# A nanobody against a DUF2190 family protein

## The starting design and how it sits

The starting design is a nanobody (VHH) modelled against a DUF2190 family protein, possibly a single domain of it. All structures and outcomes here are computed, and none has been confirmed by experiment.

Target: MAVTHVSYTPAQNVTVKAQGALSASTFVTISADVSGRNPVVKTAAAGNMAFGVPAHDVADGGHVMVYRSGHIVTVAATGSLTAGDIVAAGSNGKAVKLTEGTAPAGVAVSTAADGFVQVALG

Starting design: EVQLVESGGGLVRAGGSLRLSCAASLRSPSLSIHAMGWFRQDPGKEREFVAAILWAIGDTSYPDSVKGRFTISKDNARNAVYLQMNNLKPEDTAVYYCAVILSGIGINLQWQYWGQGTQVTVSS

Predicted complex (target, then binder):
Amino acid sequence: MAVTHVSYTPAQNVTVKAQGALSASTFVTISADVSGRNPVVKTAAAGNMAFGVPAHDVADGGHVMVYRSGHIVTVAATGSLTAGDIVAAGSNGKAVKLTEGTAPAGVAVSTAADGFVQVALG
Amino acid sequence: EVQLVESGGGLVRAGGSLRLSCAASLRSPSLSIHAMGWFRQDPGKEREFVAAILWAIGDTSYPDSVKGRFTISKDNARNAVYLQMNNLKPEDTAVYYCAVILSGIGINLQWQYWGQGTQVTVSS
């Protein structure tokens, strides 16, 4: 009987290896093959499929927990966002209103204010 | 847990330039800077976001009202940020505040600590 292998469950934090420095409150994307058991991520570029949001700042080559779907987190924002807007990863991993493309990262649950927005990660 | 010291304010004619500086002194080695930024406020008005820079990756943010005219930059060695303000307009007149978001305190990432402010006055 074939079964699906589960590397992580929703109740566990996902620890990633950083490719380049990462900032808390920015989106990251998969950037290379897994390193041991750790997905490898970099800061997302505009239009990238978001993997999650790092829990804290980390230097290149460091490890950090990443918040995934099911979390509401603060993300650095570019431009206007209001509650209910579909959010995508923009330049330098910032939350932007999805206006084109097919890579939603979540939904805004707040207005963007003072450079940040709250996002329910999808 | 941090002291912010601003400088560089003053009086300038419309169309002129100013450069603001802000240095952060962290009181504990367990603290680090996540972001620094600038806000401004006229008496009787709401505080307005002006610029921010994320420390780890150097990314900058601006509202439309200053985009293209103001530039935030940082100096990692000095824990300092600068705001280069070009093509100043009378409506840029305000008290400018430096602000910081720290990591290592373990609570919501919000603009937590503020400087005393520096006055910028732009005459017509």

Numbering runs sequentially along each chain and follows no antibody scheme. Target residues are always labelled as such, and all others belong to the binder.

In CDR2, A56 lies against target S23 and D57, and I57 covers target A21, L22 and S23. D59 hydrogen-bonds to target N92 and forms a salt bridge with target K94, which also makes hydrogen bonds with S61 and the T60 backbone. In CDR1, H34 rests on target A24 and hydrogen-bonds to target D57.

In CDR3, I101 and W111 lean on target F116, and W111 hydrogen-bonds to the backbone of target D114. Framework residues F39 and F49 press against that same target aspartate, and R47 pairs with its charge.

Each design is compared with the parent sequence, the best one so far.

## CDR2 and the loops beside it

The I33V, L54P, L109I form of the binder is predicted to grip the target far less tightly. The original side chains only graze the target: I33 at target D57, L54 around target S23 and T26, and L109 at target S25. The variant cannot be placed reliably, and such light contacts do not explain why. Proline may distort the backbone leading into CDR2.

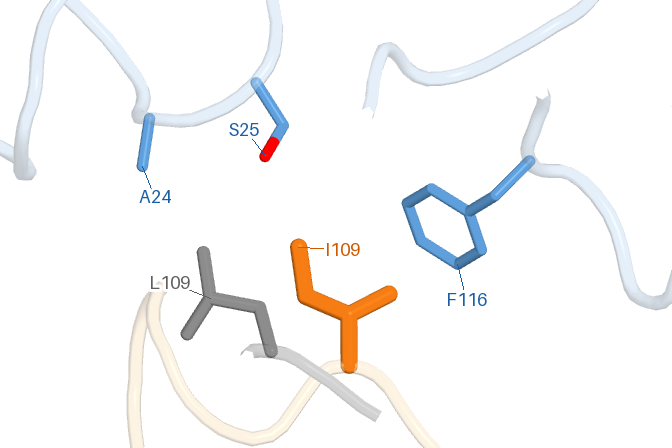
L109I near target A24, S25 and F116, with the old side chain gray, the new one orange and target residues blue. Each close-up shows one of several predicted models, with close polar atoms joined by dashes; the text follows the consensus of the predictions, so the two can differ.

When L54F, A56S and S61G are applied, contact with the target should weaken sharply. No dependable binding arrangement emerges. Phenylalanine adds bulk at the edge of the interface, serine makes the contact with target S23 and D57 more polar, and glycine removes the hydroxyl that bonds to target K94. Any of these could contribute.

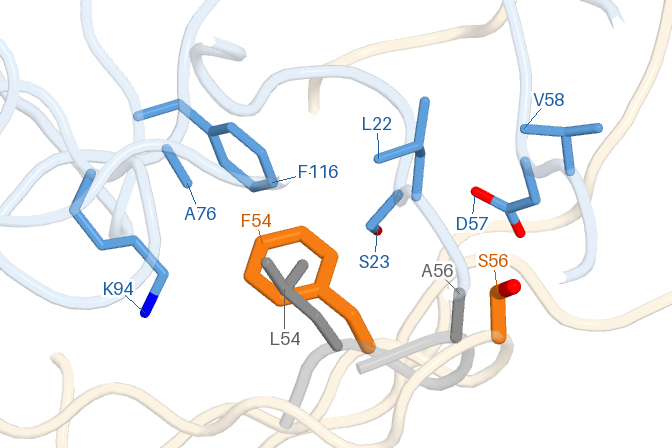
L54F and A56S with target S23, D57, A76 and F116.

The predicted effect of A56I with S103N is that binding gets stronger. I56 keeps alanine's contacts and extends to target A21 and V58, nonpolar partners well suited to a larger aliphatic side chain. In CDR3, N103 hydrogen-bonds to target D57, which serine only brushed. Either gain may matter, and both substitutions enter the parent sequence.

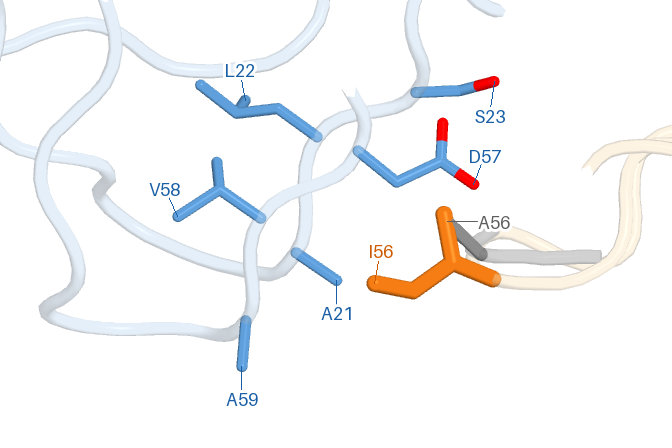
A56I among target A21, S23, D57 and V58.

Binding is next evaluated for L54F, I56L and D59Q, which are predicted to hurt it badly. The model settles on no clear complex. Glutamine lacks the charge that pairs D59 with target K94, and leucine branches differently from isoleucine over target A21 and V58. L54F has now appeared in two heavy predicted losses, though never alone.

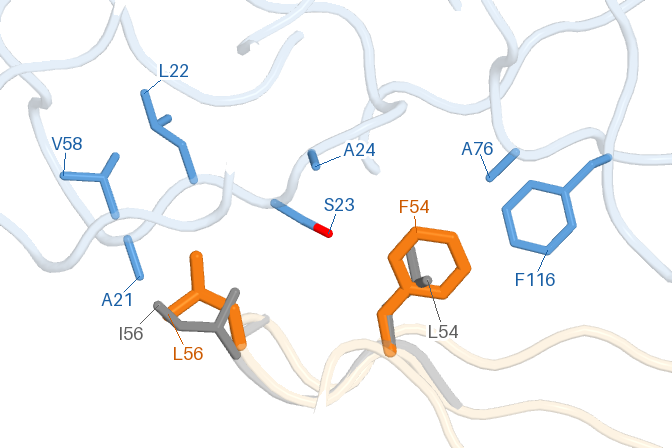
I56L and L54F laid onto the parent's pose, near target A21, S23, V58 and A76.

The T60A, S61R form is expected to hold the target much more loosely. In the parent, T60 only skims target K94, while S61 hydrogen-bonds to it. The variant's position is uncertain, but a long, positive arginine beside that lysine could cause both crowding and repulsion.

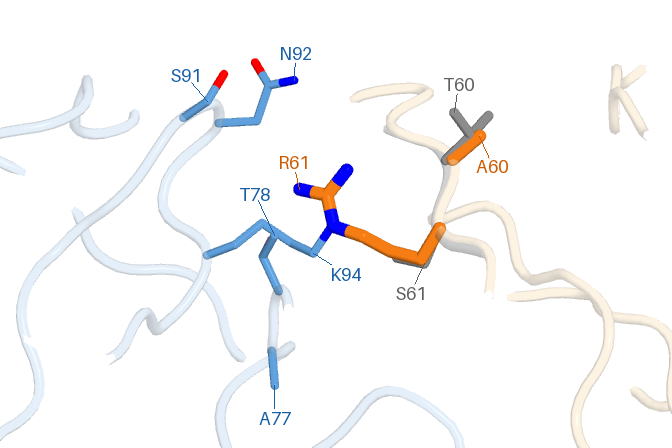
S61R and T60A laid onto the parent's pose, near target A77, N92 and K94.

With D59V, T60I and N103R applied, contact should become far weaker. No trustworthy pose is found. Valine can make neither the hydrogen bond to target N92 nor the salt bridge to target K94, and isoleucine adds another nonpolar group nearby. Arginine could in principle replace the N103 bond to target D57, but any such benefit fails to rescue the combination.

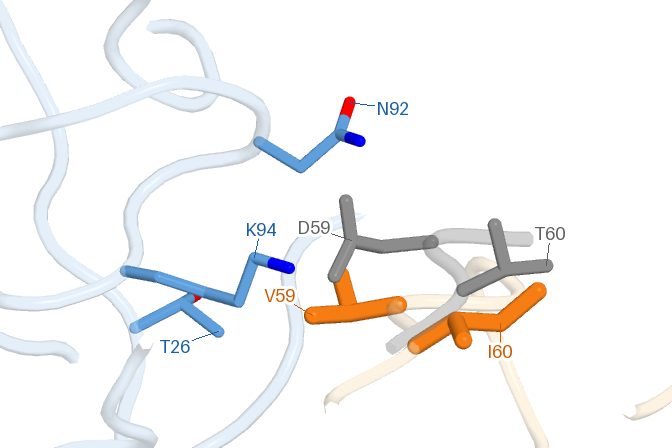
D59V and T60I beside target T26, N92 and K94.

The predicted effect of S61N with I105P is stronger binding. N61 trades the serine's bond to target K94 for one to the backbone of target A77, plausibly through the amide's longer reach. Position 105 has no stable target contact before or after, so proline may act by stiffening CDR3. The gain comes despite the loss of the N103 hydrogen bond to target D57. Both substitutions are carried forward.

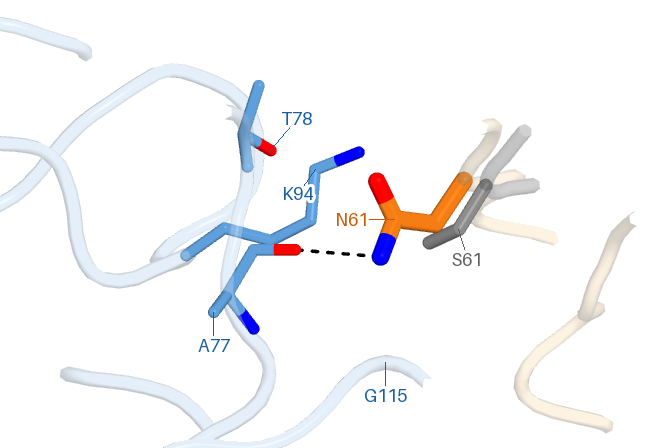
S61N with target A77, T78, K94 and G115.

## The surface between target D57 and F116

H34L and I101L, evaluated together, are predicted to hurt binding severely. The binder no longer has a well-defined place on the target. Leucine might mimic the H34 contact with target A24, but cannot hydrogen-bond to target D57. At 101, it keeps the nonpolar character while changing the shape presented to target F116.

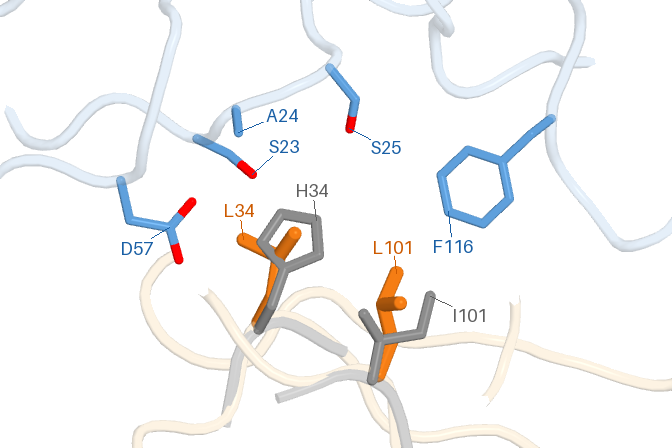
H34L and I101L laid onto the parent's pose, near target A24, D57 and F116.

The G104Q, Q110R, Q112K form is predicted to grip the target about as tightly as the parent. None of these CDR3 positions contacts the target consistently, before or after, which probably explains the tolerance for new bulk and charge. L109 loses its contact with target S25 at no evident cost. The parent sequence is kept.

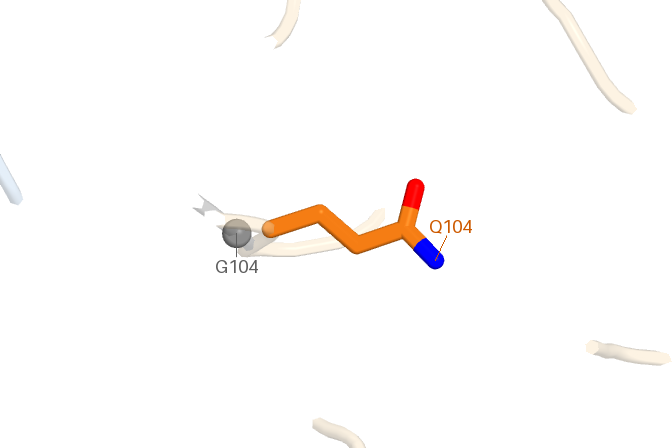
G104Q, with no target residue close enough to be drawn.

When I56W and N103Y are applied, contact with the target should weaken greatly. The model offers no convincing arrangement. Tryptophan may be too large for the space isoleucine occupies among target A21, S23, D57 and V58. Tyrosine adds a second ring near target D57, which N103 touches only lightly in this parent.

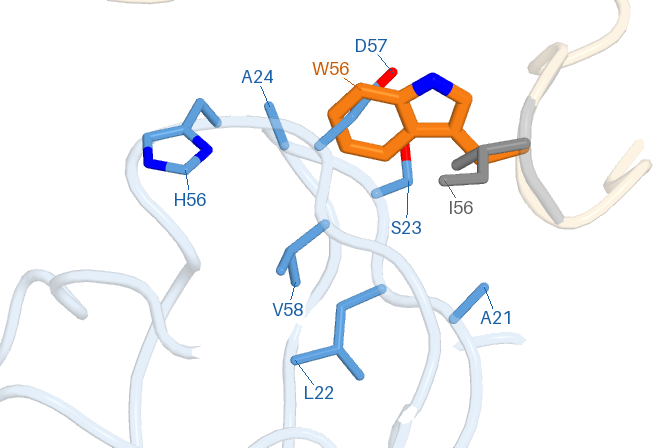
I56W laid onto the parent's pose, among target A21, S23, D57 and V58.

The expected effect of I101W with N103Y is much weaker binding. Stacking tryptophan on target F116 is chemically plausible, but the variant yields no reliable complex, and the ring may not fit where I101 sits. This design shares N103Y with the previous one, so tyrosine could also account for both outcomes.

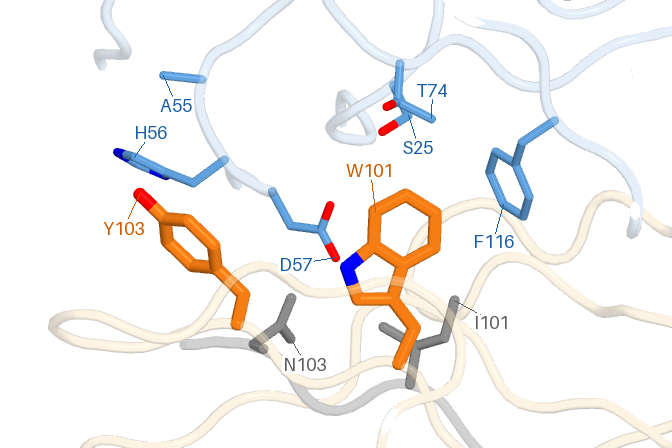
I101W and N103Y with target S25, D57 and F116.

## The target's A21–T26 loop and its surroundings

Binding is evaluated for I57L, I101N and L109I, which are predicted to hurt it substantially. L57 keeps target S23 but lets go of target A21 and L22. Polar N101 hardly reaches target F116, and I109 moves from target S25, T74 and F116 to target Q118. The T60 backbone bond to target K94 also disappears. N103 regains its bond to target D57, apparently too little to offset these losses.

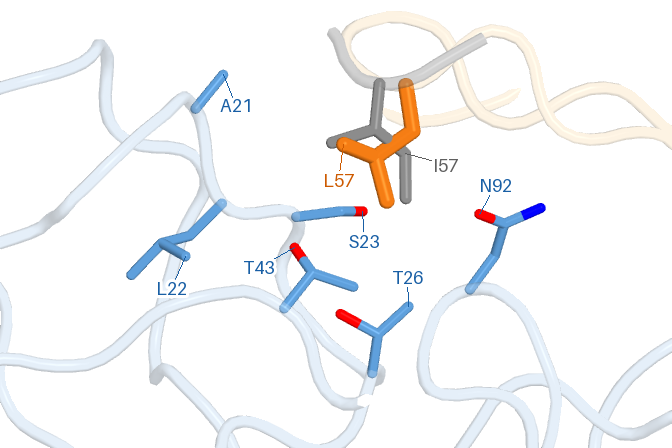
I57L against target A21, L22 and S23.

The L54R, T60V, I101T form is expected to grip far less tightly. R54 makes new hydrogen bonds to target T26 and the backbone of target N92, and V60 preserves the backbone bond to target K94. However, D59 loses its bond to target N92 and its close fit against target K94, perhaps displaced by arginine. T101 loses target F116, although Q110 now rests there, and L109 leaves target S25. New hydrogen bonds need not pay for the contacts lost alongside them.

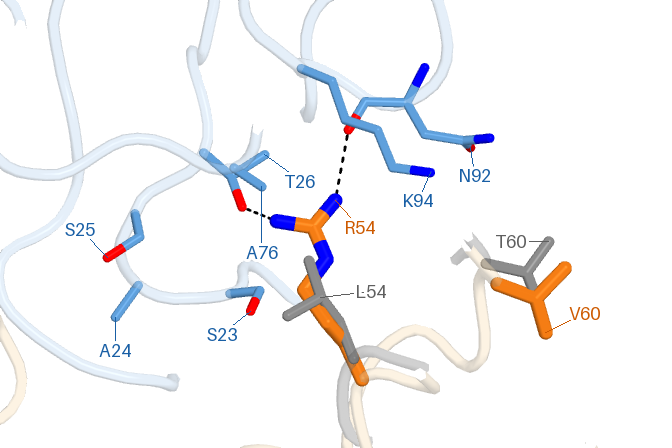
L54R and T60V near target T26, N92 and K94.

With H34Y, I57Y and N103K applied, contact should weaken drastically. The binder's placement becomes unclear. Tyrosines may crowd both the H34 site at target A24 and D57 and the I57 site along target A21 to S23. Lysine offers a complementary charge near target D57 but, like arginine earlier, does not rescue its design.

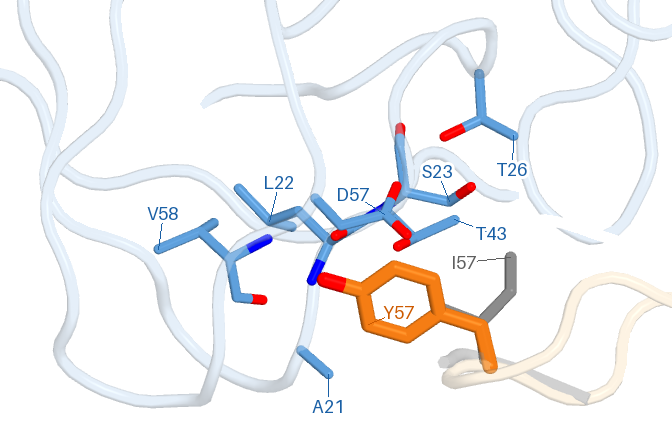
I57Y laid onto the parent's pose, beside target A21, L22 and S23.

## CDR3 and the contacts flanking it

The computed effect of I107G, L109G and Q112K is that binding gets stronger. Positions 107 and 112 have no lasting target contact in either form. L109 lies against target S25, T74 and F116, whereas glycine only grazes the latter two. The contacts therefore do not explain the gain, though glycines might let CDR3 settle with less strain. All three substitutions join the parent sequence.

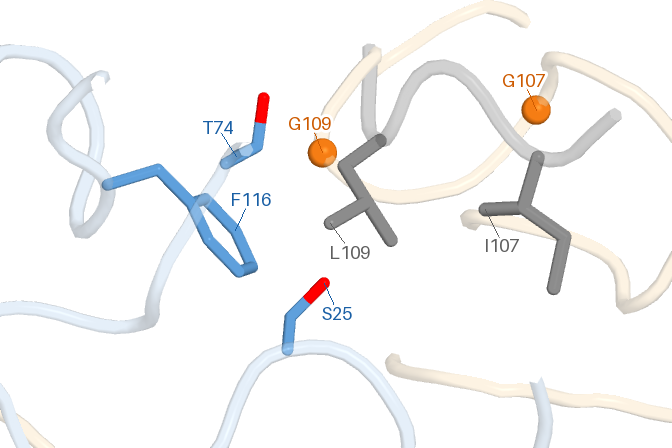
L109G and I107G near target S25, T74 and F116.

T60D, G104Q and N108D, evaluated together, are predicted to help binding. D60 keeps the backbone bond to target K94, and its negative charge may suit that lysine, although no salt bridge appears. Q104 stays clear of the target, D108 gives up asparagine's bond to the backbone of target A55, and N103 settles against target D57. No single cause can be identified, and all three are carried forward.

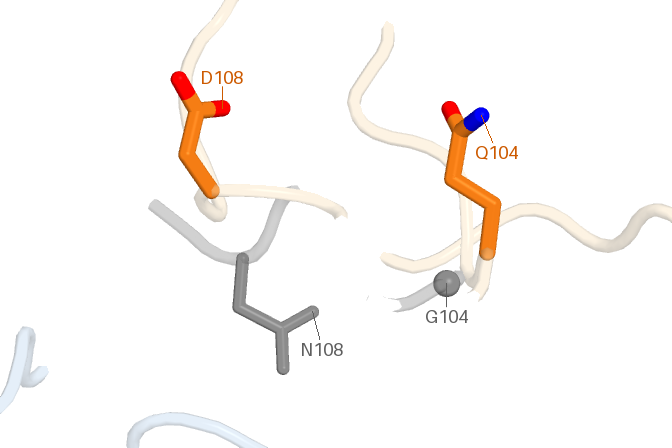
N108D and G104Q, with the old binder laid onto the new pose and no target residue close enough to be drawn.

The I56P, I57N, D59G form is predicted to hold the target far more weakly. No credible pose remains. Proline constrains the CDR2 backbone, asparagine puts a polar group against target A21 and L22, and glycine removes the side chain engaging target N92 and K94.

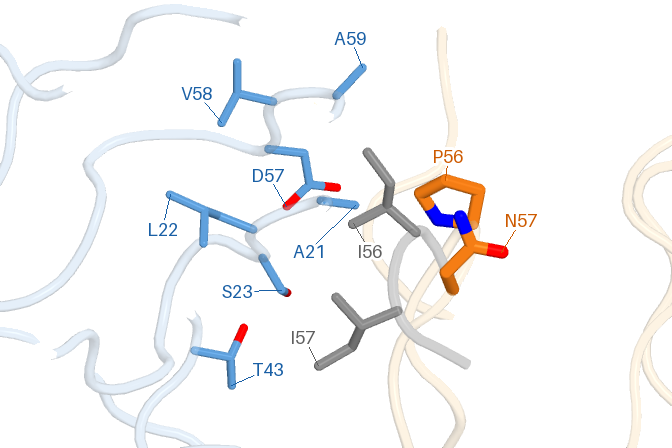
I56P and I57N laid onto the parent's pose, near target A21, L22, S23 and V58.

When H34M and W111H are applied, contact should weaken markedly. The model cannot position this variant with any assurance. Methionine cannot reproduce the H34 hydrogen bond to target D57. Histidine at 111 can still donate a hydrogen bond, but its smaller ring may struggle to reach the backbone of target D114 while covering target F116.

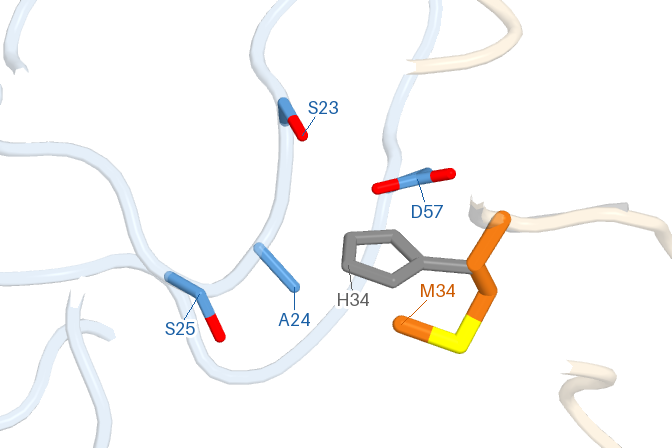
H34M laid onto the parent's pose, near target S23, A24, S25 and D57.

## What this target wants from a binder

The best design overall carries A56I, T60D, S61N, S103N, G104Q, I105P, I107G, N108D, L109G and Q112K. It is predicted to bind far better than the start, with a confidently modelled interface.

Its sequence: EVQLVESGGGLVRAGGSLRLSCAASLRSPSLSIHAMGWFRQDPGKEREFVAAILWIIGDDNYPDSVKGRFTISKDNARNAVYLQMNNLKPEDTAVYYCAVILNQPGGDGQWKYWGQGTQVTVSS

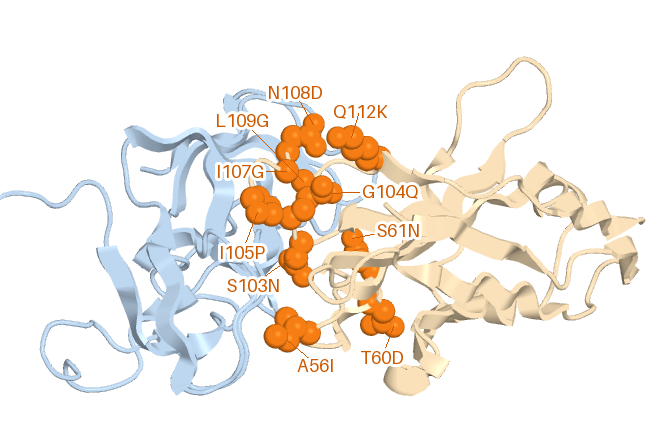
The whole final complex, with the target pale blue, the binder pale orange and side chains that differ from the start as orange spheres.

Every design changes several residues, so preferences at single positions are inferences. The predictions favor medium-sized nonpolar side chains, specifically isoleucine, at 56 and 57 over target A21 to S23 and V58, and at 101 against target F116. W111 shares that target ring and bonds to the backbone of target D114, with F39 and F49 alongside.

At the polar sites, they favor H34 and N103 as hydrogen-bond partners for target D57, an acidic D59 for target N92 and K94, and N61 for the backbone of target A77. Position 60 binds through its backbone and accepts aspartate. CDR3 positions 104, 105, 107 to 110 and 112 appear the most adaptable, and 109 needs no side chain.

The predictions argue against replacing H34, L54 or W111, removing the charge at 59, or placing arginine at 61. They also disfavor large aromatics at 56, 57, 101 and 103, and long basic side chains at 103. Even leucine in place of isoleucine at 56, 57 or 101 appears only in designs predicted to bind far worse, which suggests that this surface selects for shape as well as nonpolar character.